# A nanobody against a cyclophilin-like domain

The starting design is a 120-residue nanobody that pairs its backbone with a strand of its target, a cyclophilin-like domain-containing protein from the Terrabacteria group. All structures and binding effects here are model predictions, and experiments might show otherwise.

Target sequence: MVIEIKADGIWFHGSNIVLSELREGSTITQWKELAEAFSHQPTILGYDDNGNISHNGKEKGYLYIIDEPVEIGKDIYQHPRTTMDENAEFLINRPLKVKLIEEL

Starting nanobody: EVQLVESGGGVVQPGGSLRLSCAASGFTVHEYIMSWVRQAPGKGPEWVSSIEPEEGSILYADSVKGRFTISRDNSKNTLYLQMNSLRPEDTALYYCAKERSLRGRIVIYSSQGTLVTVSS

The predicted pose of the binder on its target:
Amino acid sequence: MVIEIKADGIWFHGSNIVLSELREGSTITQWKELAEAFSHQPTILGYDDNGNISHNGKEKGYLYIIDEPVEIGKDIYQHPRTTMDENAEFLINRPLKVKLIEEL
Amino acid sequence: EVQLVESGGGVVQPGGSLRLSCAASGFTVHEYIMSWVRQAPGKGPEWVSSIEPEEGSILYADSVKGRFTISRDNSKNTLYLQMNSLRPEDTALYYCAKERSLRGRIVIYSSQGTLVTVSS
């Protein structure tokens, strides 16, 4: 699967808890459906070349966006140990503000 | 580039056997936790078995213990699943996966899988 990062793209984070801030080392993505899937706390997740996701997560999820400007290479960086395609996952290098946009 | 390619699926009768293969490239299988996952039609994915790095432990789901055997061949960089005494409920797409080693343990698969159909 090819994933492209957009300069003006939205960064998402999925969680099973209510948050106002992400801690350093949290995972973010521009792939909304991936963040939605992770919010349900799966132990198994799969995706195909079209980006269709299957997972076994069943917890109530919350979808957030990053609520401040970020710069790749400074504030966020590629997940160095990801097992997913390039650009699927990024790690934050400092605490970042988030805004809840959806209960899942 | 990390790639995992499954093969060896097919149609078998109950009680039959199949051996699945997972050819890996872009990494060395014996250095990672490797897993088999399956997804039956209309159901979510289910963990089947894992093998820890090097000479580490092997784990099986209760539903397959005593019937399935996970193994790897380091010279071929390939993971295997020997499936014996197959049952209709073993019908699924089977995927191999390299486990994510970060903060949460999540098995991630992104391949096409290999289809196993167990039917009369």
């Amino acid at each position: 699967m090819v994933i492209e990062i957009k300069a003006d793209g939205i960064w998402f984070h999925g969680s099973n808890i209510v948050l106002s801030e992400l801690r350093e080392g949290s995972t973010i993505t521009q792939w909304k459906e991936l963040a939605e899937a992770f919010s349900h706390q799966p132990t198994i997740l799969g995706y195909d070349d079209n980006g269709n996701i299957s997972h076994n997560g069943k917890e109530k999820g919350y979808l957030y966006i990053i609520d401040e400007p970020v710069e790749i290479g400074k504030d966020i960086y590629q997940h160095p140990r990801t097992t997913m395609d390039e650009n699927a996952e990024f790690l934050i290098n400092r605490p970042l503000k988030v805004k809840l946009i959806e209960e899942l | 580039e990390v790639q995992l390619v499954e093969s060896g699926g097919g149609v078998v009768q109950p009680g039959g056997s199949l051996r699945l293969s997972c050819a890996a490239s872009g990494f060395t299988v014996h250095e990672y936790i490797m897993s088999w996952v399956r997804q039956a039609p209309g159901k979510g994915p289910e963990w089947v078995s894992s093998i820890e790095p090097e000479e580490g432990s092997i784990l099986y789901a209760d539903s397959v213990k005593g019937r399935f055997t996970i193994s790897r061949d380091n010279s071929k960089n390939t993971l295997y699943l020997q499936m014996n005494s197959l049952r209709p409920e073993d019908t699924a797409l089977y995927y191999c996966a390299k486990e994510r080693s970060l903060r949460g343990r999540i098995v991630i698969y992104s391949s096409q899988g290999t289809l196993v159909t167990v039917s009369s």

Numbering is sequential along each chain, not by antibody convention, and residues belong to the binder unless marked as the target's.

V107 and Y109 make backbone hydrogen bonds along target T43, L45 and Y47, with I106 and S110 packing on either side. Framework residues V37 and P45 cover target I44. K98, R100 and L102 meet a target loop running from H79 to E89. This design is the first lead.

## The paired strand and neighbouring loop

R100 forms a salt bridge with target E89, and I108 rests on target M84. Is R100K with I108L predicted to improve on the start?

Result: No, it is a step backward. The nanobody shifts, K100 meets target T83 instead of E89, and L108 bonds to the backbone of target L45. V107 and Y109 lose some backbone bonding, suggesting disturbed strand pairing.

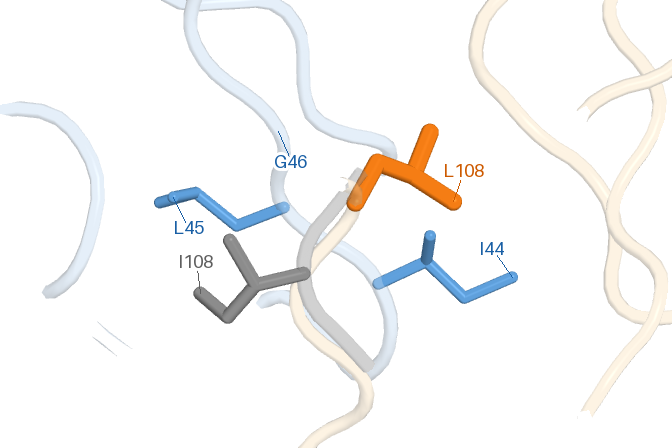
I108L near target I44, L45 and G46, with the old binder overlaid on the new pose (old side chain gray, new orange, target blue). The close-ups each come from a single predicted structure, whose polar contacts are dashed; the discussion ignores those that don't recur across predictions.

S101 has no steady contact, R103 grazes target E24 to S26, and Y109 covers target I44 to G46. How do S101R, R103Y and Y109N compare with the current lead?

Result: The variant is predicted to fall far short. N109 touches only target Y47, the pose moves, and R100 loses its salt bridge. Losing the tyrosine ring is a plausible cause, though it is not isolated.

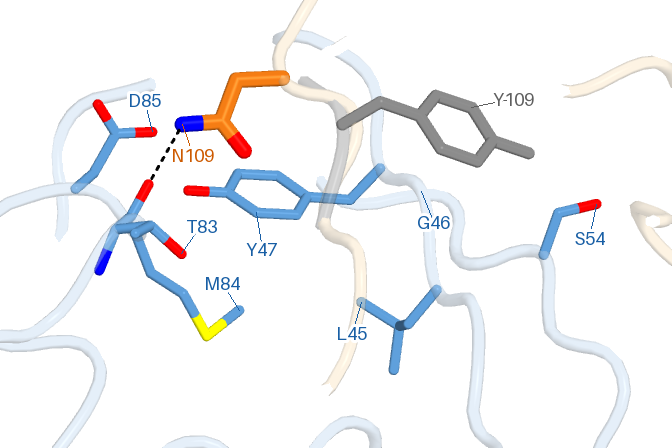
Y109N beside target L45, G46 and Y47.

K98 leans on target T83, R100 pairs with target E89, and R103 makes only glancing contact. Are K98G, R100N and R103N favourable together?

Result: No, they are computed to be highly unfavourable. No reliable pose emerges, perhaps because the long, positive side chains that reach the target loop are gone.

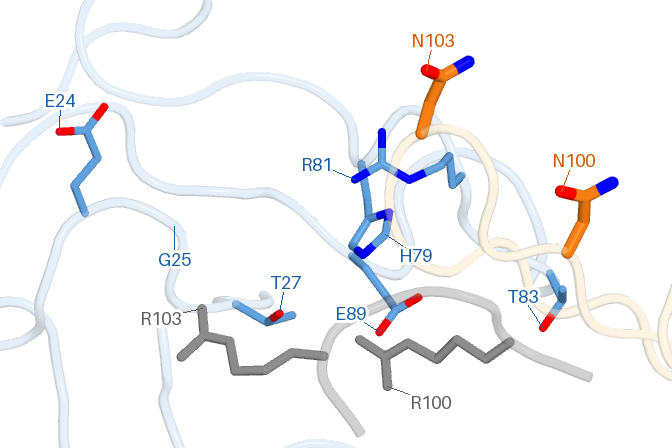
R100N and R103N overlaid on the earlier pose, with target T27, T83 and E89.

R100 holds its salt bridge, L102 lies against target H79 and R81, and R105 brushes target T43. Would R100H, L102P and R105G mature affinity?

Result: Yes, predicted affinity rises greatly, and this variant becomes the current lead. H100 nestles against target T82, T83 and M84 and hydrogen-bonds to target T83 and E89, while P102 adds target T82. G105 still brushes target T43. The compact rings may fit the loop better, although the three changes share the credit.

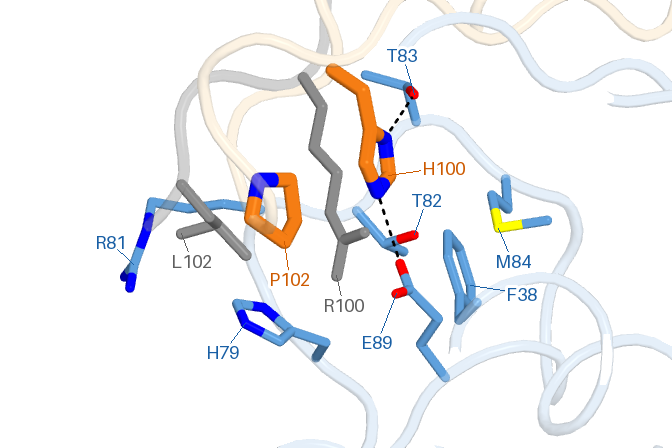
R100H and L102P among target H79, R81 to M84, and E89.

## Around the target loop

H100 grips the target loop, S101 grazes target R81, and I106 sits on target F38 and T43. Are H100Q, S101Y and I106S expected to be an improvement?

Result: No, they are a large step backward, with no dependable pose. Removing both the histidine ring and a hydrophobic contact may be too costly.

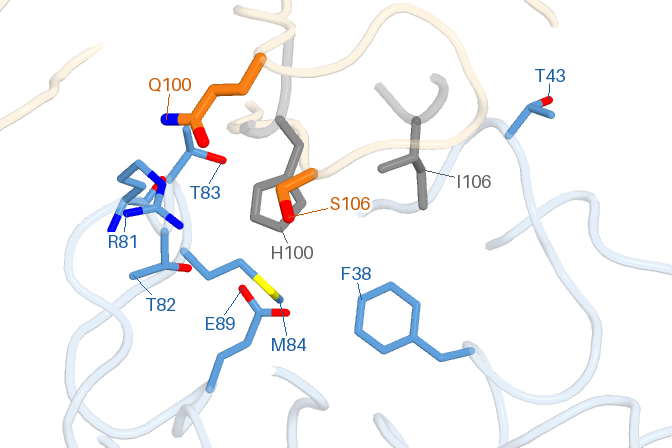
H100Q and I106S superimposed on the earlier pose, with target F38, T43 and T83.

E99 only skims target T83. How does E99N alone compare with the current lead?

Result: It is predicted to do far worse. N99 has no steady contact, and H100 loses its packing on target T82 and M84 and its bond to target T83. E99 probably helps position its neighbour.

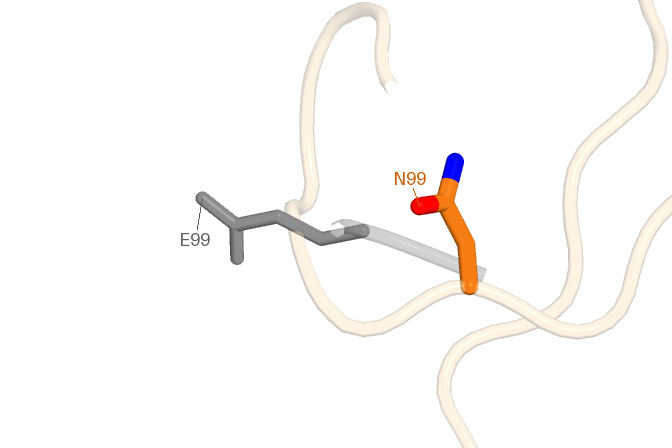
E99N, with no target residue near enough to draw.

S101 lightly touches target R81. Is S101R a favourable change?

Result: No, it is modelled as unfavourable. R101 makes the same faint contact, so contacts do not explain the loss, though repulsion between the arginines might.

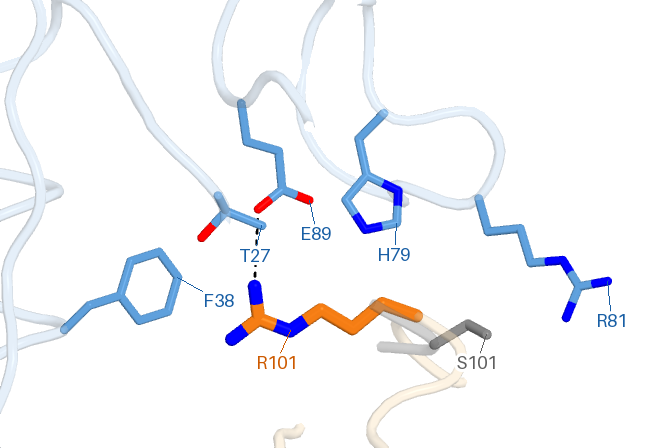
S101R near target H79, R81 and E89.

S101 grazes target R81, V107 pairs with the target strand, and I108 now contacts target F38 and M84. Would S101G, V107F and I108V mature affinity?

Result: No, predicted affinity stays about flat, and the current lead stands. G101 gains backbone bonding to target R81, and V108 meets target Y47 and M84. F107 keeps the strand bonds, probably because they depend little on the side chain.

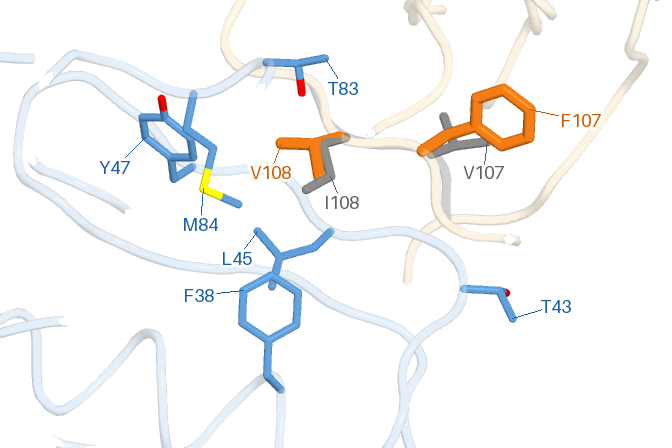
I108V and V107F near target T43, L45, Y47 and M84.

## The hydrophobic patch and strand edge

P102 lies on target H79, R81 and T82, while I106 and I108 both touch target F38. Are P102T, I106N and I108Q predicted to improve matters?

Result: No, they are a major setback, and the nanobody cannot be placed with confidence. Polar groups probably substitute poorly for nonpolar packing.

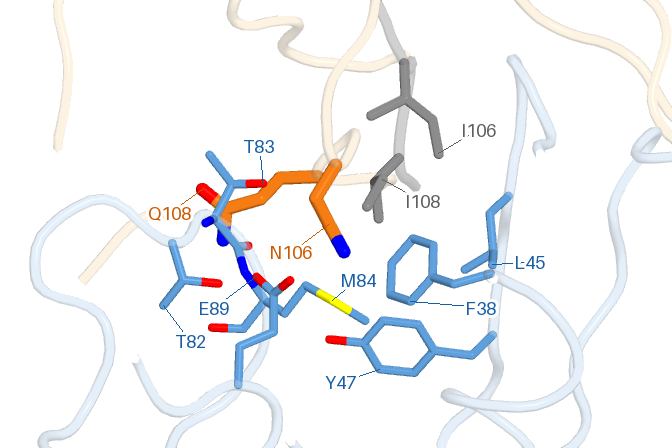
I106N and I108Q overlaid on the earlier pose, with target F38, L45 and M84.

E54 has no steady contact, H100 bonds to target T83 and E89, and I106 covers target F38 and T43. How do E54S, H100N and I106L fare?

Result: They probably underperform the current lead. S54 stays uninvolved and L106 adds target P42 and I44, but N100 retains only the bond to target E89. Lost histidine contacts may outweigh the leucine's wider reach.

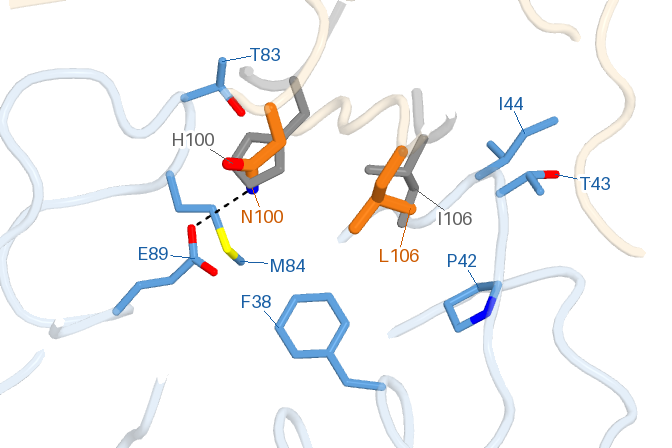
I106L and H100N with target F38, P42, I44 and E89.

I106 rests against target F38 and T43. Is I106Q favourable by itself?

Result: No, it is predicted to be strongly unfavourable, leaving no trustworthy pose. An amide apparently cannot replace a hydrocarbon on this patch.

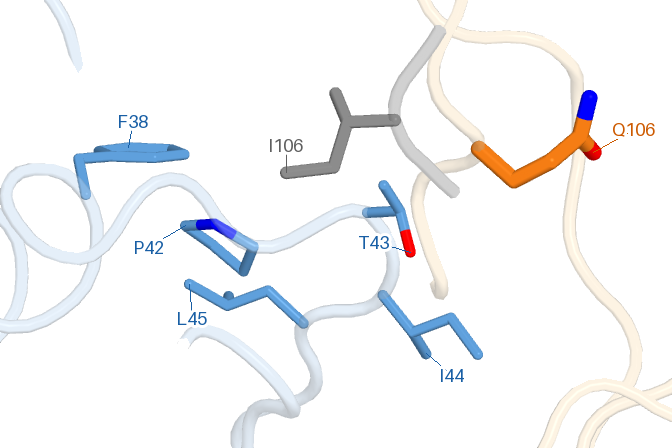
I106Q placed on the earlier pose, beside target F38 and T43.

I108 touches target F38 and M84, and Y109 lies across target I44 to G46. Would I108V with Y109I mature affinity?

Result: No, predicted affinity erodes sharply. V108 keeps target M84, while I109 preserves the backbone bonds but loses the packing. Since I108V appears in an earlier neutral variant, Y109I is the likelier cause.

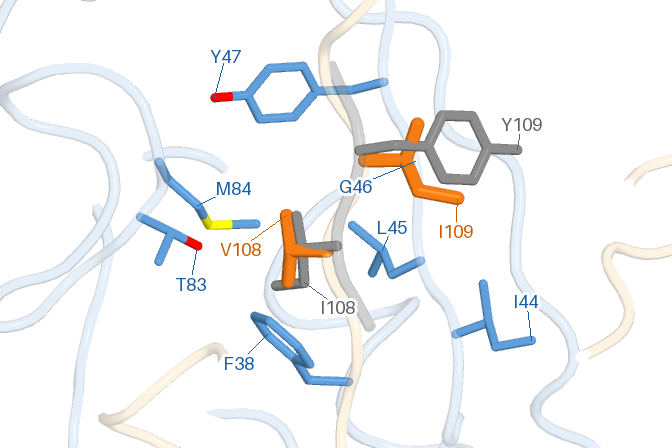
Y109I and I108V along target I44 to Y47 and M84.

S101 and G105 just reach target R81 and T43, respectively. Is S101R with G105K an expected improvement?

Result: No, it is a step backward. R101 gains a salt bridge to target E89, and K105 skims target P42 and T43. The contacts leave the loss unexplained, but it agrees with S101R alone.

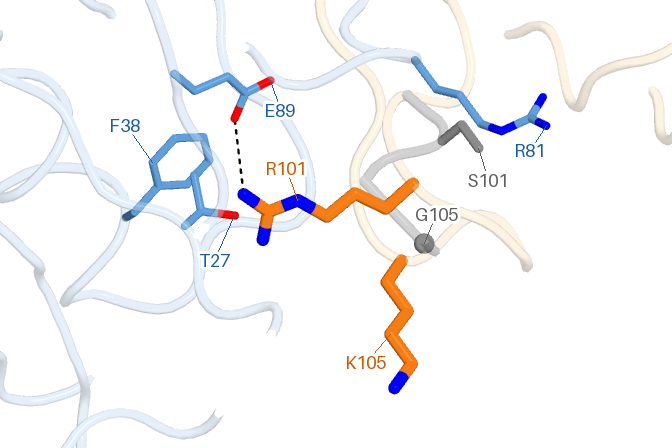
S101R and G105K with target F38, R81 and E89.

G105 brushes target T43, and Y109 both covers and bonds to the target strand. How does G105N with Y109L compare?

Result: It is predicted to trail the current lead badly. N105 remains marginal. L109 keeps the packing but loses the backbone bond to target Y47, which S110 also releases. Hydrophobicity alone seems insufficient at 109.

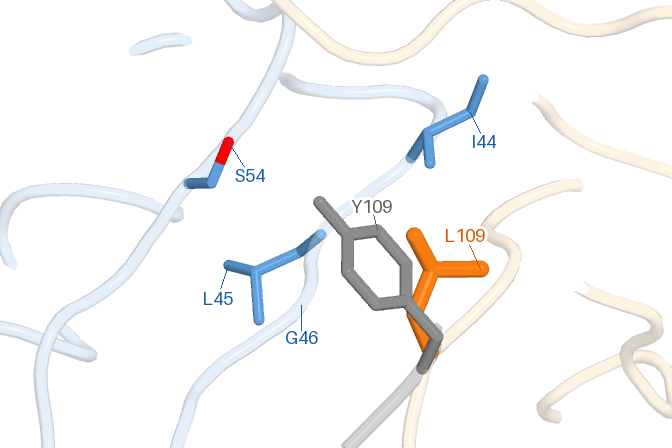
Y109L against target I44, L45, G46 and S54.

H100 engages the target loop, I106 touches target F38 and T43, and V107 bonds to target T43 and L45. Are H100V, I106L and V107F favourable?

Result: No, they are computed to be very unfavourable. L106 packs more broadly and F107 keeps the bonds, but V100 scarcely reaches target T83. Valine's short side chain cannot hydrogen-bond, which probably matters most.

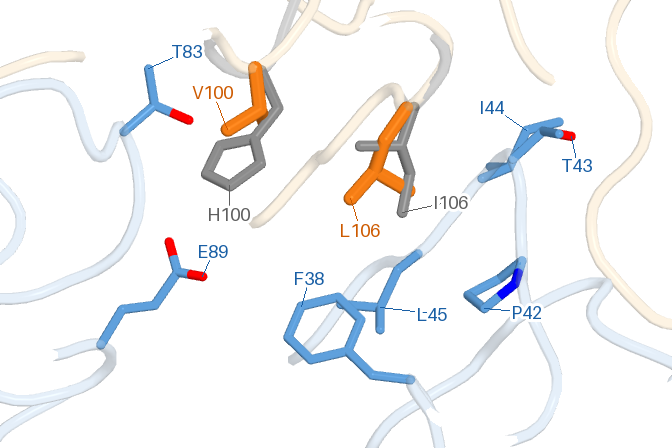
I106L and H100V with target P42, I44, T83 and E89.

I106 meets target F38 and T43, and I108 meets target F38 and M84. Would I106L with I108V mature affinity?

Result: Yes, predicted affinity improves, and both changes enter the current lead. L106 covers target P42 to I44, and V107 gains target I44. This may outweigh the lighter touch of V108 and the loosening of H100 from target T82 and T83.

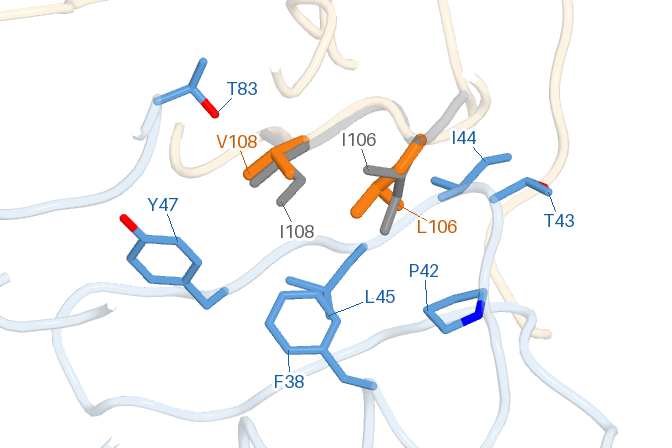
I106L and I108V near target F38, P42 to L45, and Y47.

## The binder strand and the turn before it

V108 grazes target L45, Y47, T83 and M84, while Y109 lies along the target strand. Is V108D with Y109M predicted to be an improvement?

Result: No, it is far worse, with no credible pose. Burying a charge and removing the aromatic ring could both contribute.

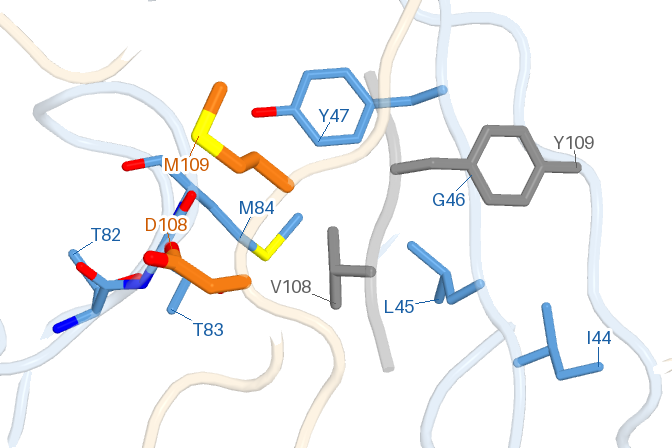
Y109M and V108D overlaid on the earlier pose, with target I44 to Y47 and M84.

S101 skims target R81 and T83, R103 skims target T27, and L106 covers target P42 to I44. How do S101P, R103Y and L106Y fare?

Result: They are expected to underperform severely. Y106 trades target P42 and I44 for F38, Y103 finds no steady partner, and P102 loses target H79. The added proline may distort the turn, or tyrosine may be too bulky at 106.

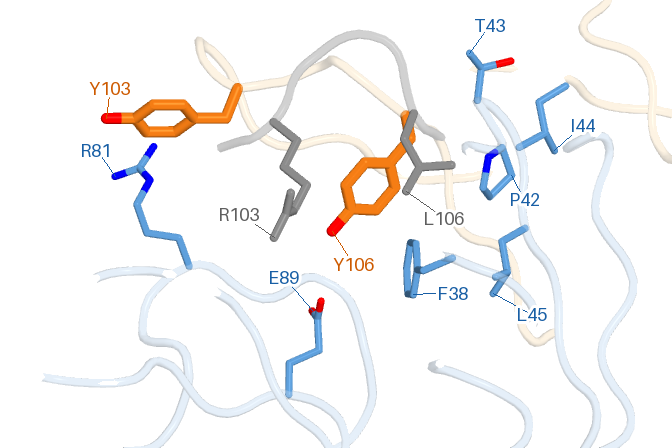
L106Y and R103Y with target F38, T43 and R81.

G104 has no steady target contact. Is G104E a favourable change?

Result: Yes, it is predicted to be favourable and is kept. E104 has no steady contact either, but H100 packs on target T82 and T83 again and recovers its bond to target T83. The benefit may be indirect, through the shape of the turn.

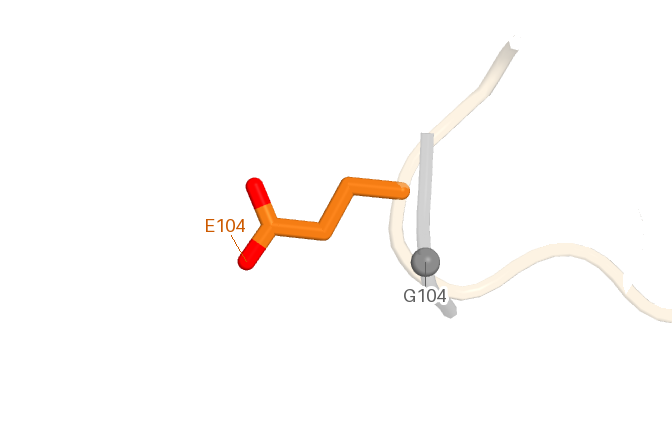
G104E, with no target residue within drawing range.

## The whole interface

The best design carries R100H, L102P, G104E, R105G, I106L and I108V. Its interface is confidently modelled, and it is predicted to bind far better than the start.

Final nanobody: EVQLVESGGGVVQPGGSLRLSCAASGFTVHEYIMSWVRQAPGKGPEWVSSIEPEEGSILYADSVKGRFTISRDNSKNTLYLQMNSLRPEDTALYYCAKEHSPREGLVVYSSQGTLVTVSS

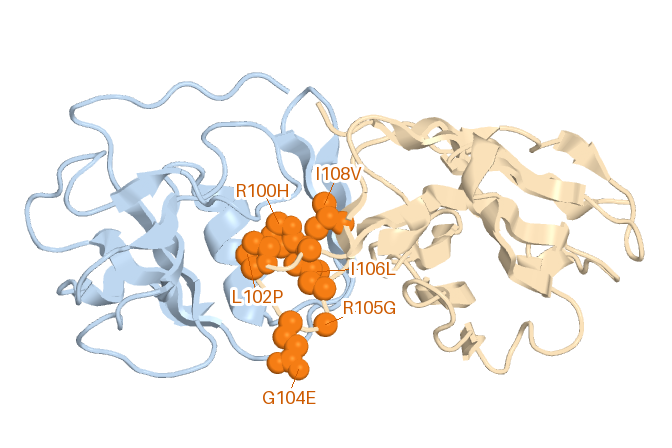
The final complex, with the target pale blue, the binder pale orange and changed side chains as orange spheres.

Along the target strand, the predictions favor backbone pairing through positions 107 and 109, with tyrosine at 109 and V37 and P45 covering target I44. They prefer aliphatic side chains at 106 and 108, with leucine and valine the best pair tried. At the target loop, they favor histidine at 100, which both packs and hydrogen-bonds, alongside a small residue at 101 and proline at 102. Glutamates at 99 and 104 appear to support that histidine indirectly.

The predictions argue against polar side chains at 106 and probably 108, arginine at 101, and replacing E99, H100 or Y109, although the evidence for the last two comes only from combined changes.